A binder at this site had to cover hydrophobic side chains on a loop while also accommodating the acidic groups, backbone polar atoms and arginine nearby. The site belonged to a DUF2513 domain-containing protein from Gammaproteobacteria, and the sequence used may represent a single domain.

Target sequence: MYDIHIEEFYRDCAVVLLQLYQSFPVKSSVFVEDVAGPDNPDEFGLHSPRFQACFGAMLWLESEGYMSFESTLRQEAIEQATLSALGLRLLNHLSDELAEEDNKLPNVEILRIALKNGTSTHLARLMIHLFSEYKNK

Starting minibinder, 83 residues: PSKPEIIKAFLKSIGEEFPNLKDSMDRAFEVYKEKPQGMPGVKYAEKFFEKMKEKYGNVIDVEKLKEIAEKYKKELEKNEENN

Here is the predicted structure of the unmutated complex.
């Protein structure tokens, strides 16, 4: 079991990657409120810690080479985003070691199932494995 | 330097210390410029520090944030004495 903010990080990564997969190869905007839920900024313009952490996960995915985007809308969205070759490979690869049955599934389907039916700890373990196997050298 | 310039430098210094919050500091300065402000700069820095600590205190180094806030509070105090 991981710290809550770490499990949230991996969950946010999975949701973002799945959104970009659905739109691939068409560039799209990913809104933090669609991943972490709505949040109104305070009198100083600051969003909640949960909202900021989700935006941070989007920046991390780009920094680690899983996707790209052309601009940001402050803390609220990334714009003109799409999967990189590495991100697409991570999601399309067939993984025997993650399958529950003899039939192979692409990692994207395993992630969809884990998001719907799995625990946050299970999803975090899947994402740790996938990021370890598919990293920019 | 003027009060808005010191506030800009304050927020920029926070964004440099905590890069994941840089966009949030840029937005905070845009909000500062848009609102009518009767608040002294020192009070702004104090309230901003407390809000940052409340929201992000478990993910940032609060002592470094406090050092930045104290530095710029001193500059704001000098600015008010010269006005």
């Amino acid at each position: 079991m991981y710290d809550i903010h770490i499990e949230e990080f991996y969950r946010d990564c999975a949701v973002v990657l799945l959104q970009l997969y659905q739109s691939f190869p068409v560039k799209s905007s990913v809104f933090v409120e669609d991943v972490a839920g709505p949040d109104n900024p305070d009198e100083f313009g600051l969003h909640s810690p949960r909202f900021q952490a989700c935006f941070g996960a989007m920046l991390w995915l780009e920094s680690e080479g899983y996707m790209s985007f052309e601009s940001t809308l402050r803390q609220e969205a990334i714009e003109q985003a799409t999967l990189s070759a590495l991100g697409l490979r991570l999601l399309n690869h067939l993984s025997d070691e993650l399958a529950e049955e003899d039939n192979k599934l692409p990692n994207v389907e395993i992630l969809r199932i884990a998001l719907k039916n799995g625990t946050s700890t299970h999803l975090a373990r899947l994402m740790i494995h996938l990021f370890s196997e598919y990293k920019n050298k | 330097p003027s009060k808005p310039e010191i506030i800009k430098a304050f927020l920029k210094s926070i964004g440099e210390e905590f890069p994941n919050l840089k966009d949030s500091m840029d937005r905070a300065f845009e909000v500062y410029k848009e609102k009518p402000q009767g608040m002294p700069g020192v009070k702004y820095a104090e309230k901003f520090f407390e809000k940052m600590k409340e929201k992000y205190g478990n993910v940032i180094d609060v002592e470094k944030l406090k050092e930045i806030a104290e530095k710029y509070k001193k500059e704001l105090e000098k600015n008010e004495e010269n006005n």

Every structure and binding effect described here was computed, so each is a plausible estimate and none is a measurement.

The starting binder faced the site with helices 2 and 3. Helix 3 lay along the target loop from Asp42 to Pro49, while helix 2 reached from that loop to the target's helical Gln52 and Phe55 and to a second loop bearing Arg74 and Gln75. Each candidate was made by editing the current lead, the best binder design up to that point.

## Candidate 1: Ala28→Trp

Ala28→Trp gave a poorer predicted binder than the starting design. The alanine, on helix 2, had only grazed target Phe44, and with tryptophan the binder could not be placed reliably. There was probably too little room for an indole ring.

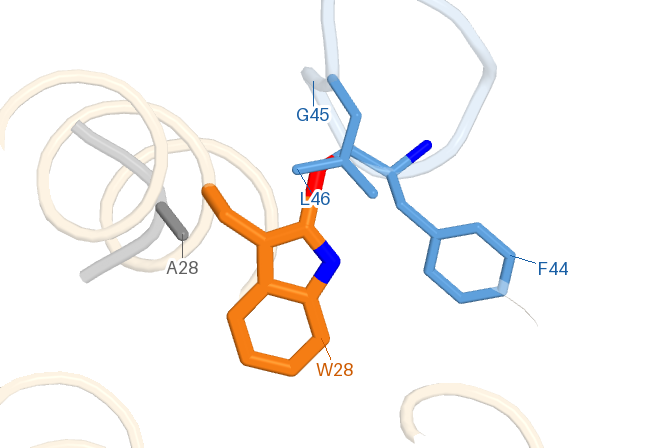
Ala28→Trp beside target Phe44, Gly45 and Leu46, with the old side chain in gray, the new one in orange and target residues in blue. Throughout, dashed lines are the polar contacts of just the one model drawn; the discussion ignores those that don't recur across predictions.

## Candidate 2: Tyr56→Ala

Tyr56→Ala also made a poorer predicted binder. This helix 3 tyrosine had rested against target Leu46 and Pro49 and hydrogen-bonded to the backbone of target His47. A methyl group offered neither that reach nor a polar tip, which may explain why no dependable binding arrangement emerged.

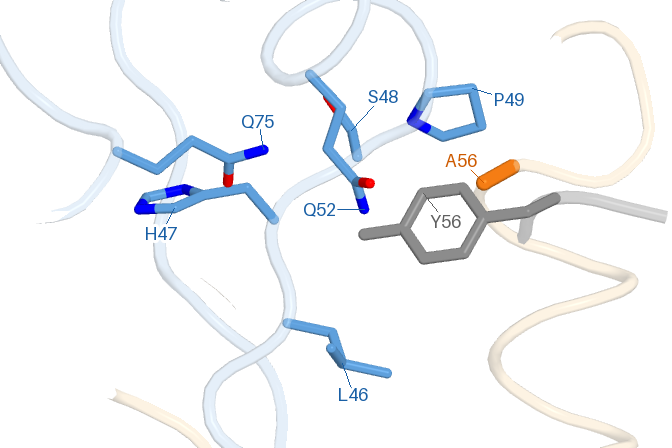
Tyr56→Ala with target Leu46, His47, Pro49 and Gln52.

## Candidate 3: Phe48→Ala

With Phe48→Ala, the design was a poorer predicted binder than the current lead. The ring had projected from helix 3 onto target Phe44 and Leu46. Without it the binder's position became uncertain, suggesting that this hydrophobic cover helped seat the helix on the loop.

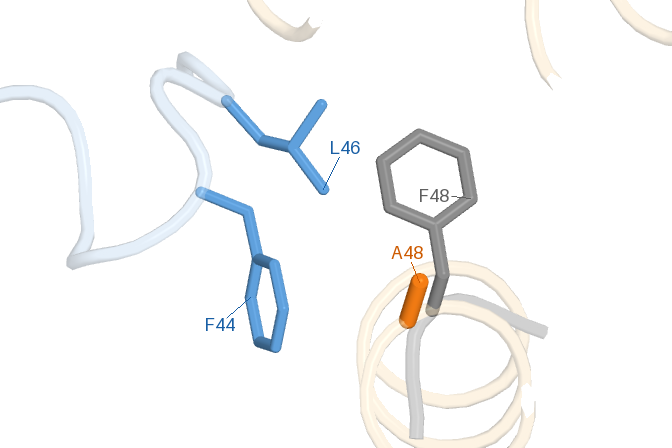
Phe48→Ala next to target Phe44 and Leu46.

## Candidate 4: Ser24→Gln

Ser24→Gln produced a comparable predicted binder, and the starting design remained the current lead. On helix 2, serine had hydrogen-bonded to target Gln52 and Gln75. Glutamine bonded to target Gln52 and the His47 backbone and lay against both residues. However, binder Arg27 lost contact with target Gly45, as did binder Tyr56 with target Leu46, so gains and losses may have cancelled.

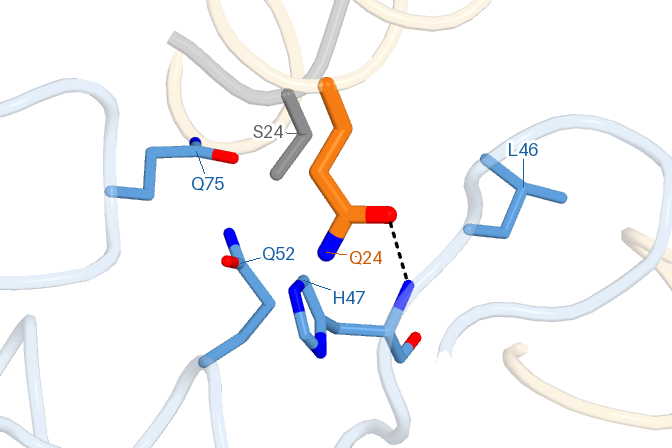
Ser24→Gln among target Leu46, His47, Gln52 and Gln75.

## Candidate 5: Met52→Asp

A poorer predicted binder came from Met52→Asp. The helix 3 methionine had made a nonpolar contact with target Leu46, and the aspartate variant had no well-defined placement. Pressing a carboxylate against leucine would presumably have stripped away its water without supplying a polar partner.

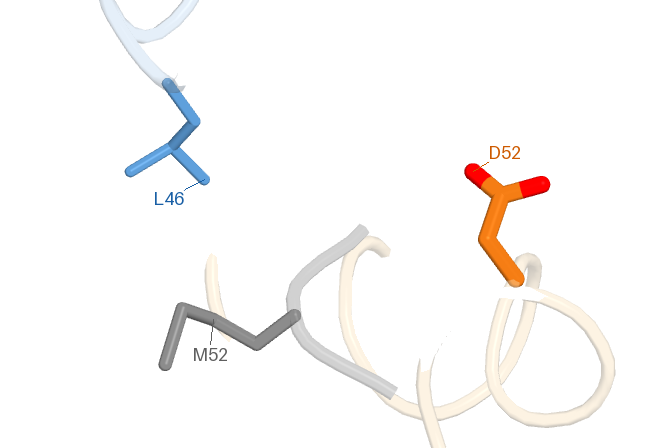
Met52→Asp near target Leu46, with the variant overlaid on the earlier design's pose.

## Candidate 6: Tyr56→Pro

The Tyr56→Pro variant was a poorer predicted binder, and its position on the target was unresolved. Like alanine, proline could not reproduce tyrosine's fit against target Leu46 and Pro49 or its bond to the target His47 backbone. It may also have distorted helix 3, although loss of the phenol group could account for both results.

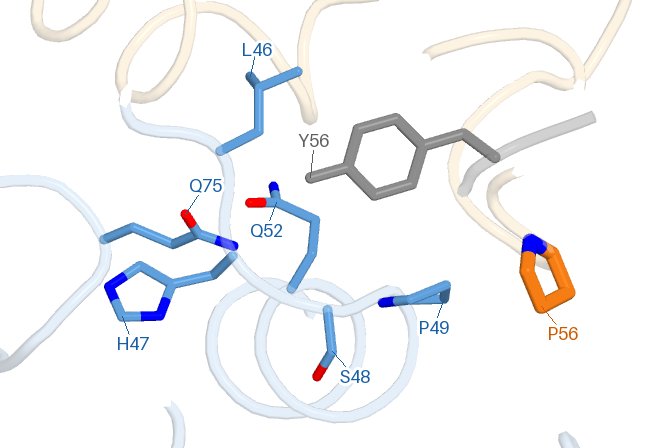
Tyr56→Pro superimposed on the earlier design's pose, beside target Leu46, His47 and Pro49.

## Candidate 7: Arg27→Phe/Pro36→His

Arg27→Phe/Pro36→His made a far better predicted binder and became the current lead. Both edits lay on helix 2. Arginine had touched target Gly45 while holding its positive charge near target Arg74, whereas phenylalanine lay against target Pro41, Gly45 and Arg74. Proline had made no lasting contact, but histidine hydrogen-bonded to the backbone of target Glu43 and met target Phe44. Binder Lys51 also gained contact with target Leu46.

Relief of charge repulsion and a new hold on the acidic loop were both plausible causes, but neither edit was tested alone.

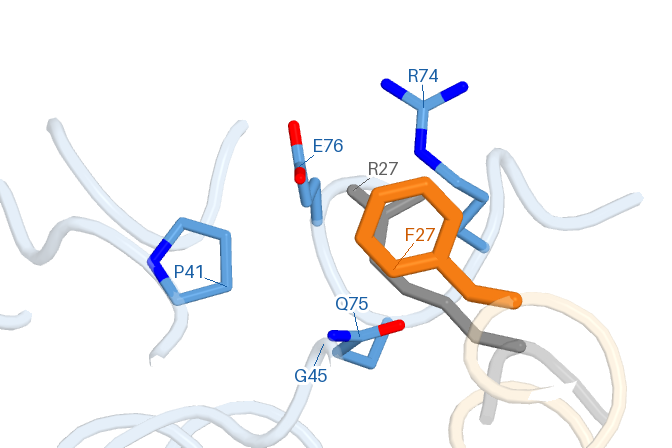
Arg27→Phe with target Pro41, Gly45 and Arg74.

## Candidate 8: Ser24→Asn/Phe27→Leu

Against the new lead, Ser24→Asn/Phe27→Leu was a far poorer predicted binder. Asparagine kept serine's hydrogen bond to target Gln52 and added one to target Gln75. Leucine retained the contacts with target Gly45 and Arg74 but missed Pro41. Elsewhere, binder Leu21 left target Gln52, and binder Asp23 lost a hydrogen bond to target Thr72. Helix 2 may have shifted, though the effects of the two edits could not be separated.

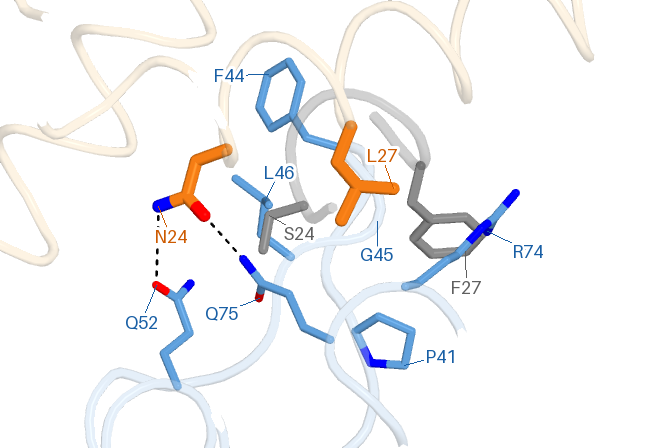
Ser24→Asn/Phe27→Leu with target Pro41, Gly45, Gln52, Arg74 and Gln75.

## Candidate 9: Asn20→Asp

Asn20→Asp yielded a much poorer predicted binder, with no trustworthy docking position. This helix 2 residue had hydrogen-bonded to target Gln52 through its backbone, which aspartate shared, so that contact did not explain the result. A new charge near the target's hydrophobic Leu59 was one possible cause.

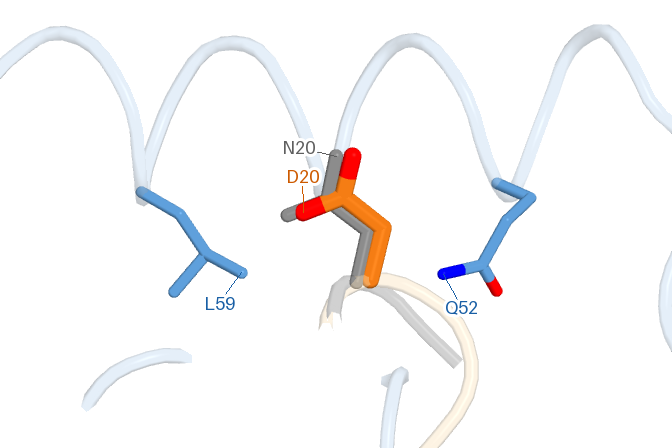
Asn20→Asp laid over the earlier design's pose, near target Gln52 and Leu59.

## Candidate 10: Val31→Leu

Val31→Leu left the design a far poorer predicted binder. Valine had sat on helix 2 against target Phe44, and the leucine variant found no convincing fit. Because both side chains were hydrophobic, leucine's extra length or different branching was the likelier problem.

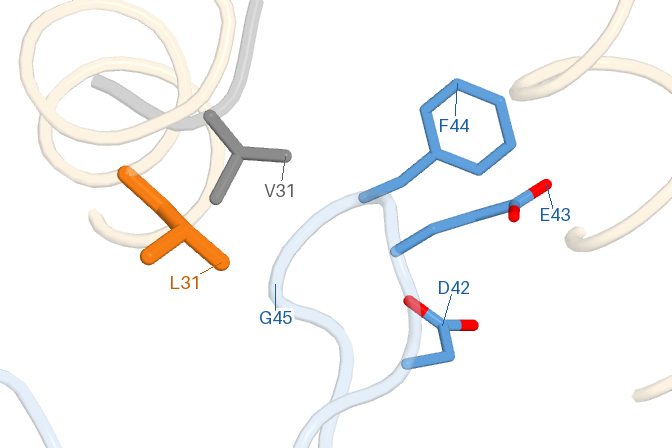
Val31→Leu beside the target loop from Asp42 to Gly45.

## Candidate 11: Lys51→Tyr/Tyr56→Thr

Together, Lys51→Tyr/Tyr56→Thr gave a far poorer predicted binder. On helix 3, lysine had touched target Asp42, Phe44 and Leu46 and formed a salt bridge with target Glu43. Binder Tyr56 had met target Leu46 and Gln52 and bonded to the His47 backbone. The variant could not be positioned with any certainty, and the lost charge, the shortened side chain at 56, or both could have been responsible.

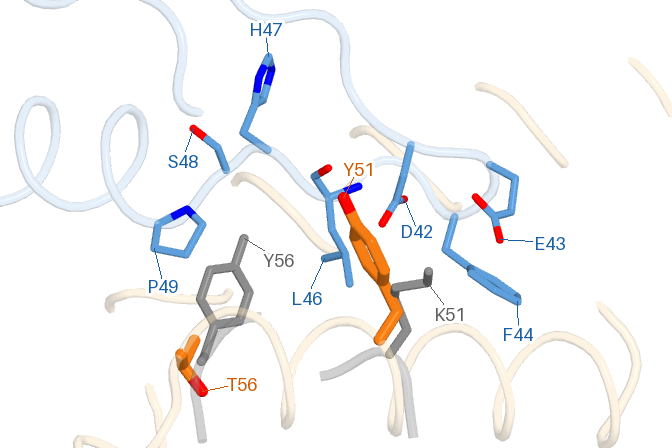
Lys51→Tyr/Tyr56→Thr overlaid on the earlier design's pose, with target Asp42, Glu43, Phe44, Leu46 and His47.

## Candidate 12: Ser24→Gln

On the lead carrying Phe27 and His36, Ser24→Gln was a much poorer predicted binder. Serine had hydrogen-bonded to target Gln52, and with glutamine the complex had no reliable geometry. Since the starting design had tolerated this edit, the revised interface may have left less freedom to accommodate a longer side chain.

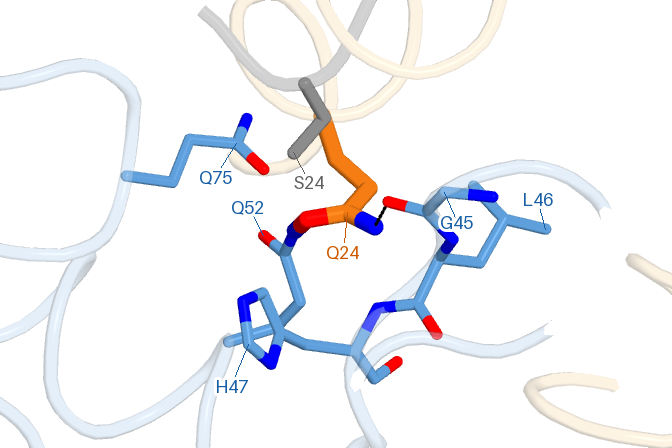
Ser24→Gln with target Gly45, Leu46, His47, Gln52 and Gln75.

## Candidate 13: Leu21→His/Lys55→Met

A far poorer predicted binder resulted from Leu21→His/Lys55→Met. Leucine on helix 2 had leaned on target Gln52. Lysine on helix 3 had lain against target Asp42, formed a salt bridge with it and hydrogen-bonded to the backbone of target Leu46. Methionine could supply neither polar interaction, but the histidine may also have contributed to the variant's uncertain placement.

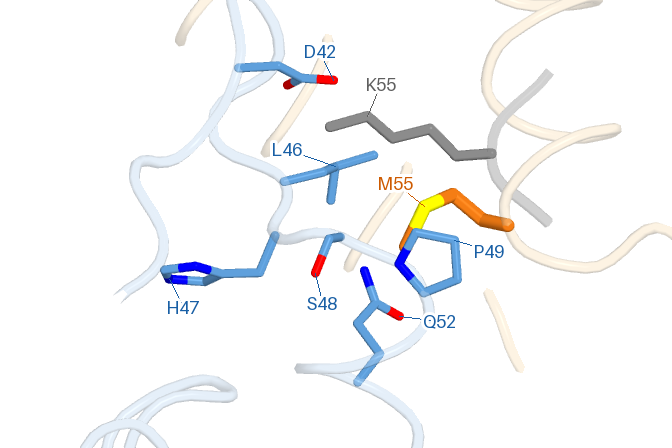
Lys55→Met near target Asp42, Leu46 and Pro49.

## Candidate 14: Phe27→Glu

Phe27→Glu gave a better predicted binder, so the current lead now carried Glu27 and His36. Of phenylalanine's contacts with target Pro41, Gly45 and Arg74, glutamate kept only Arg74. Binder His36 also lost its contact with target Phe44, and binder Lys51 its contact with target Leu46.

The gain therefore came despite reduced packing. Attraction between glutamate and target Arg74 was a reasonable explanation, although no salt bridge appeared in the modelled structure.

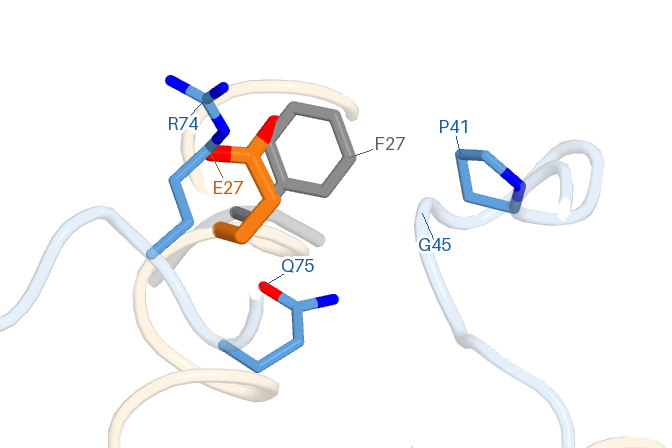
Phe27→Glu with target Pro41, Gly45, Arg74 and Gln75.

## Candidate 15: Leu21→Gln/Val31→Tyr

The Leu21→Gln/Val31→Tyr pair made a much poorer predicted binder. The original helix 2 residues had rested on target Gln52 and Phe44 respectively, and no clear binding mode survived their replacement. Crowding by tyrosine would agree with the earlier leucine result at position 31, but the more polar residue at 21 could also have mattered.

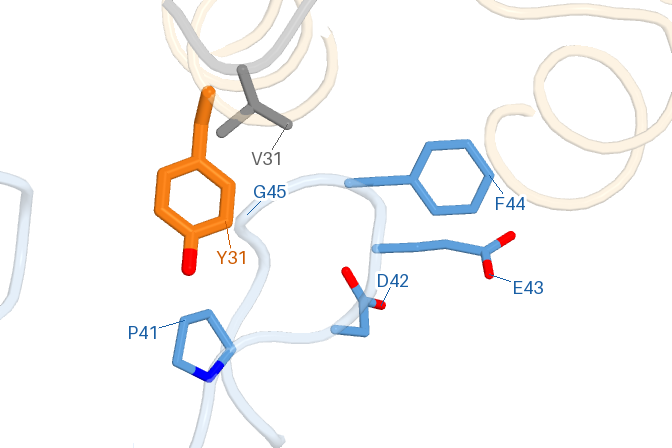
Val31→Tyr beside the target loop from Pro41 to Gly45.

## Candidate 16: Lys51→Arg

With Lys51→Arg, the design became a better predicted binder, and the edit joined Glu27 and His36 in the current lead. In the preceding lead, lysine had simply lain against target Asp42 and Phe44. Arginine kept the Phe44 contact and formed salt bridges with target Asp42 and Glu43, although binder Lys55 no longer packed against Asp42. The broad guanidinium group probably suited the neighbouring carboxylates better than lysine's compact amine.

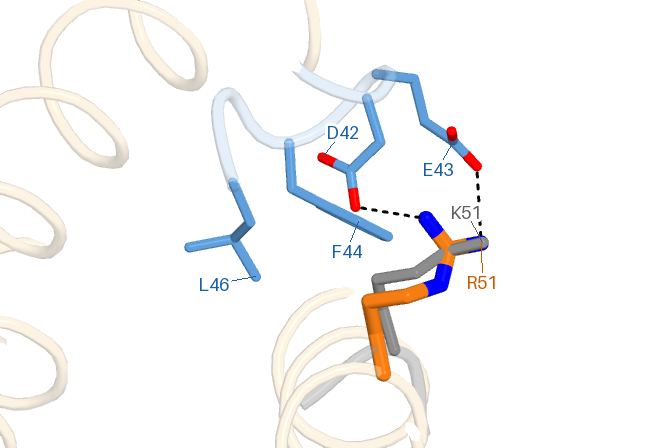
Lys51→Arg with target Asp42, Glu43, Phe44 and Leu46.

## Candidate 17: Ser24→Gln

Applied to this lead, Ser24→Gln again produced a far poorer predicted binder. Glutamine gave up serine's hydrogen bond to target Gln52, instead touching target Leu46 and Gln75 and bonding to the His47 backbone. Binder Tyr56 lost its packing against target Leu46 and Gln52. Glutamine appeared to compete with that tyrosine for space, as it may have in candidate 4, where retaining the Gln52 bond perhaps offset the cost.

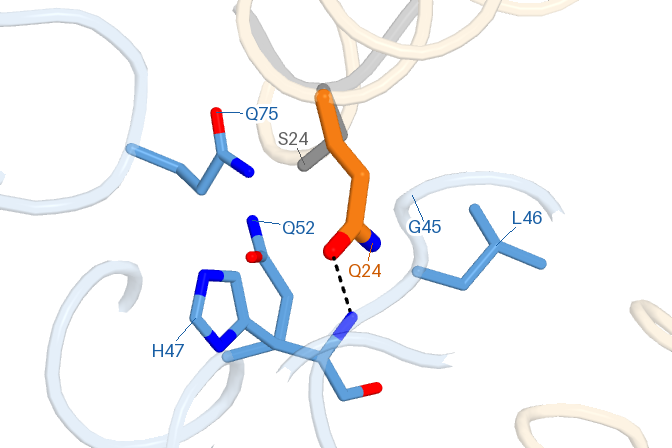
Ser24→Gln alongside target Leu46, His47, Gln52 and Gln75.

## Candidate 18: Glu27→Asp

Glu27→Asp was a much poorer predicted binder than the current lead. Aspartate still touched target Arg74, and both it and binder Ser24 gained hydrogen bonds to target Gln75. However, the shorter side chain placed its carboxylate near target Glu76. That repulsion may have outweighed the added bonds, suggesting that the location of the charge mattered as well as its sign.

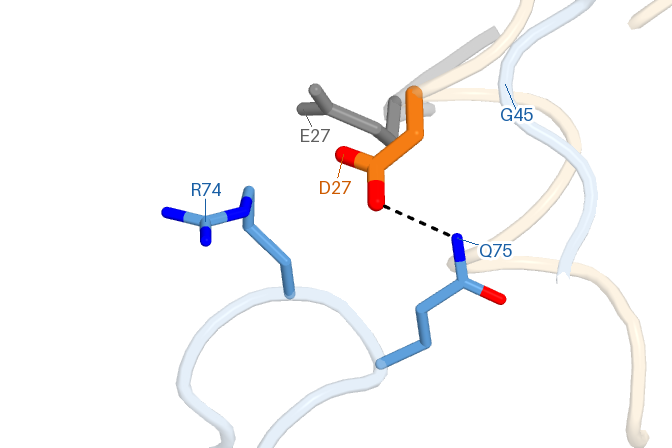
Glu27→Asp with target Gly45, Arg74 and Gln75.

## Candidate 19: Arg51→Met

Arg51→Met resulted in a far poorer predicted binder and was not kept. Methionine preserved the contact with target Phe44 but lost the salt bridges to target Asp42 and Glu43. Binder Lys55 gained contact with target Pro49, while the backbone of binder Asn20 lost its bond to target Gln52. Nonpolar contact at position 51 apparently could not substitute for charge pairing.

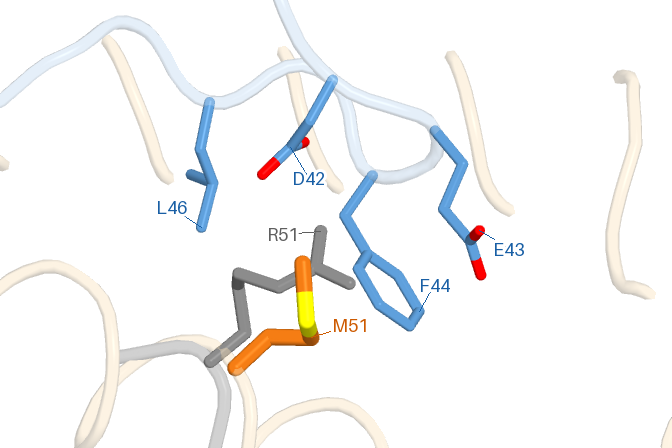
Arg51→Met beside target Asp42, Glu43, Phe44 and Leu46.

## The resulting design

Candidate 16 was the best overall and a far better predicted binder than the starting design, from which it differed by Arg27→Glu/Pro36→His/Lys51→Arg. Its interface was modelled with confidence.

Final sequence: PSKPEIIKAFLKSIGEEFPNLKDSMDEAFEVYKEKHQGMPGVKYAEKFFERMKEKYGNVIDVEKLKEIAEKYKKELEKNEENN

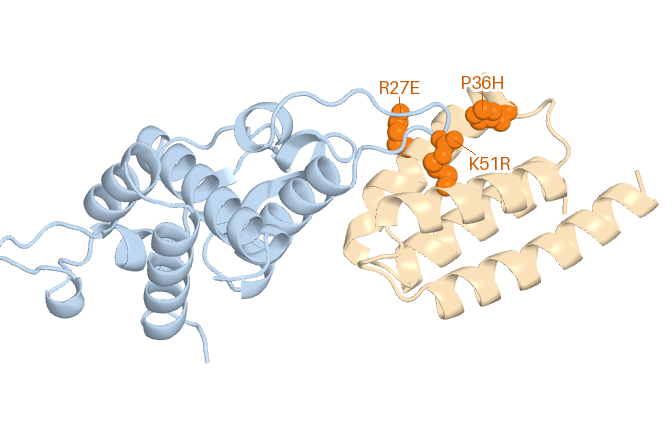
The whole final complex, with the target in pale blue, the binder in pale orange and side chains that differ from the start as orange spheres.

## What the predictions favored

The predictions favored close hydrophobic cover for target Phe44 and Leu46, supplied by binder Val31, Tyr44, Phe48, Met52 and Tyr56. Single edits supported keeping the aromatic residues at 48 and 56, a nonpolar residue at 52 and small side chains at 28 and 31. Binder Tyr44 was never varied.

Around that patch, they favored complementary charges with suitable reach: arginine at binder position 51 for target Asp42 and Glu43, and glutamate at 27 beside target Arg74. Binder Lys55 also paired with target Asp42, and binder His36, Lys55 and Tyr56 bonded to the target loop's backbone, although positions 36 and 55 were never edited alone. Near target Gln52, the preferred binder residues were a neutral Asn20 and a small, polar Ser24, with less direct evidence for Leu21.

The changes to avoid, on these predictions, were extra bulk at binder positions 24, 28 and 31, aspartate at 20, 27 or 52, removal of the rings at 48 or 56, and loss of the positive charge at 51.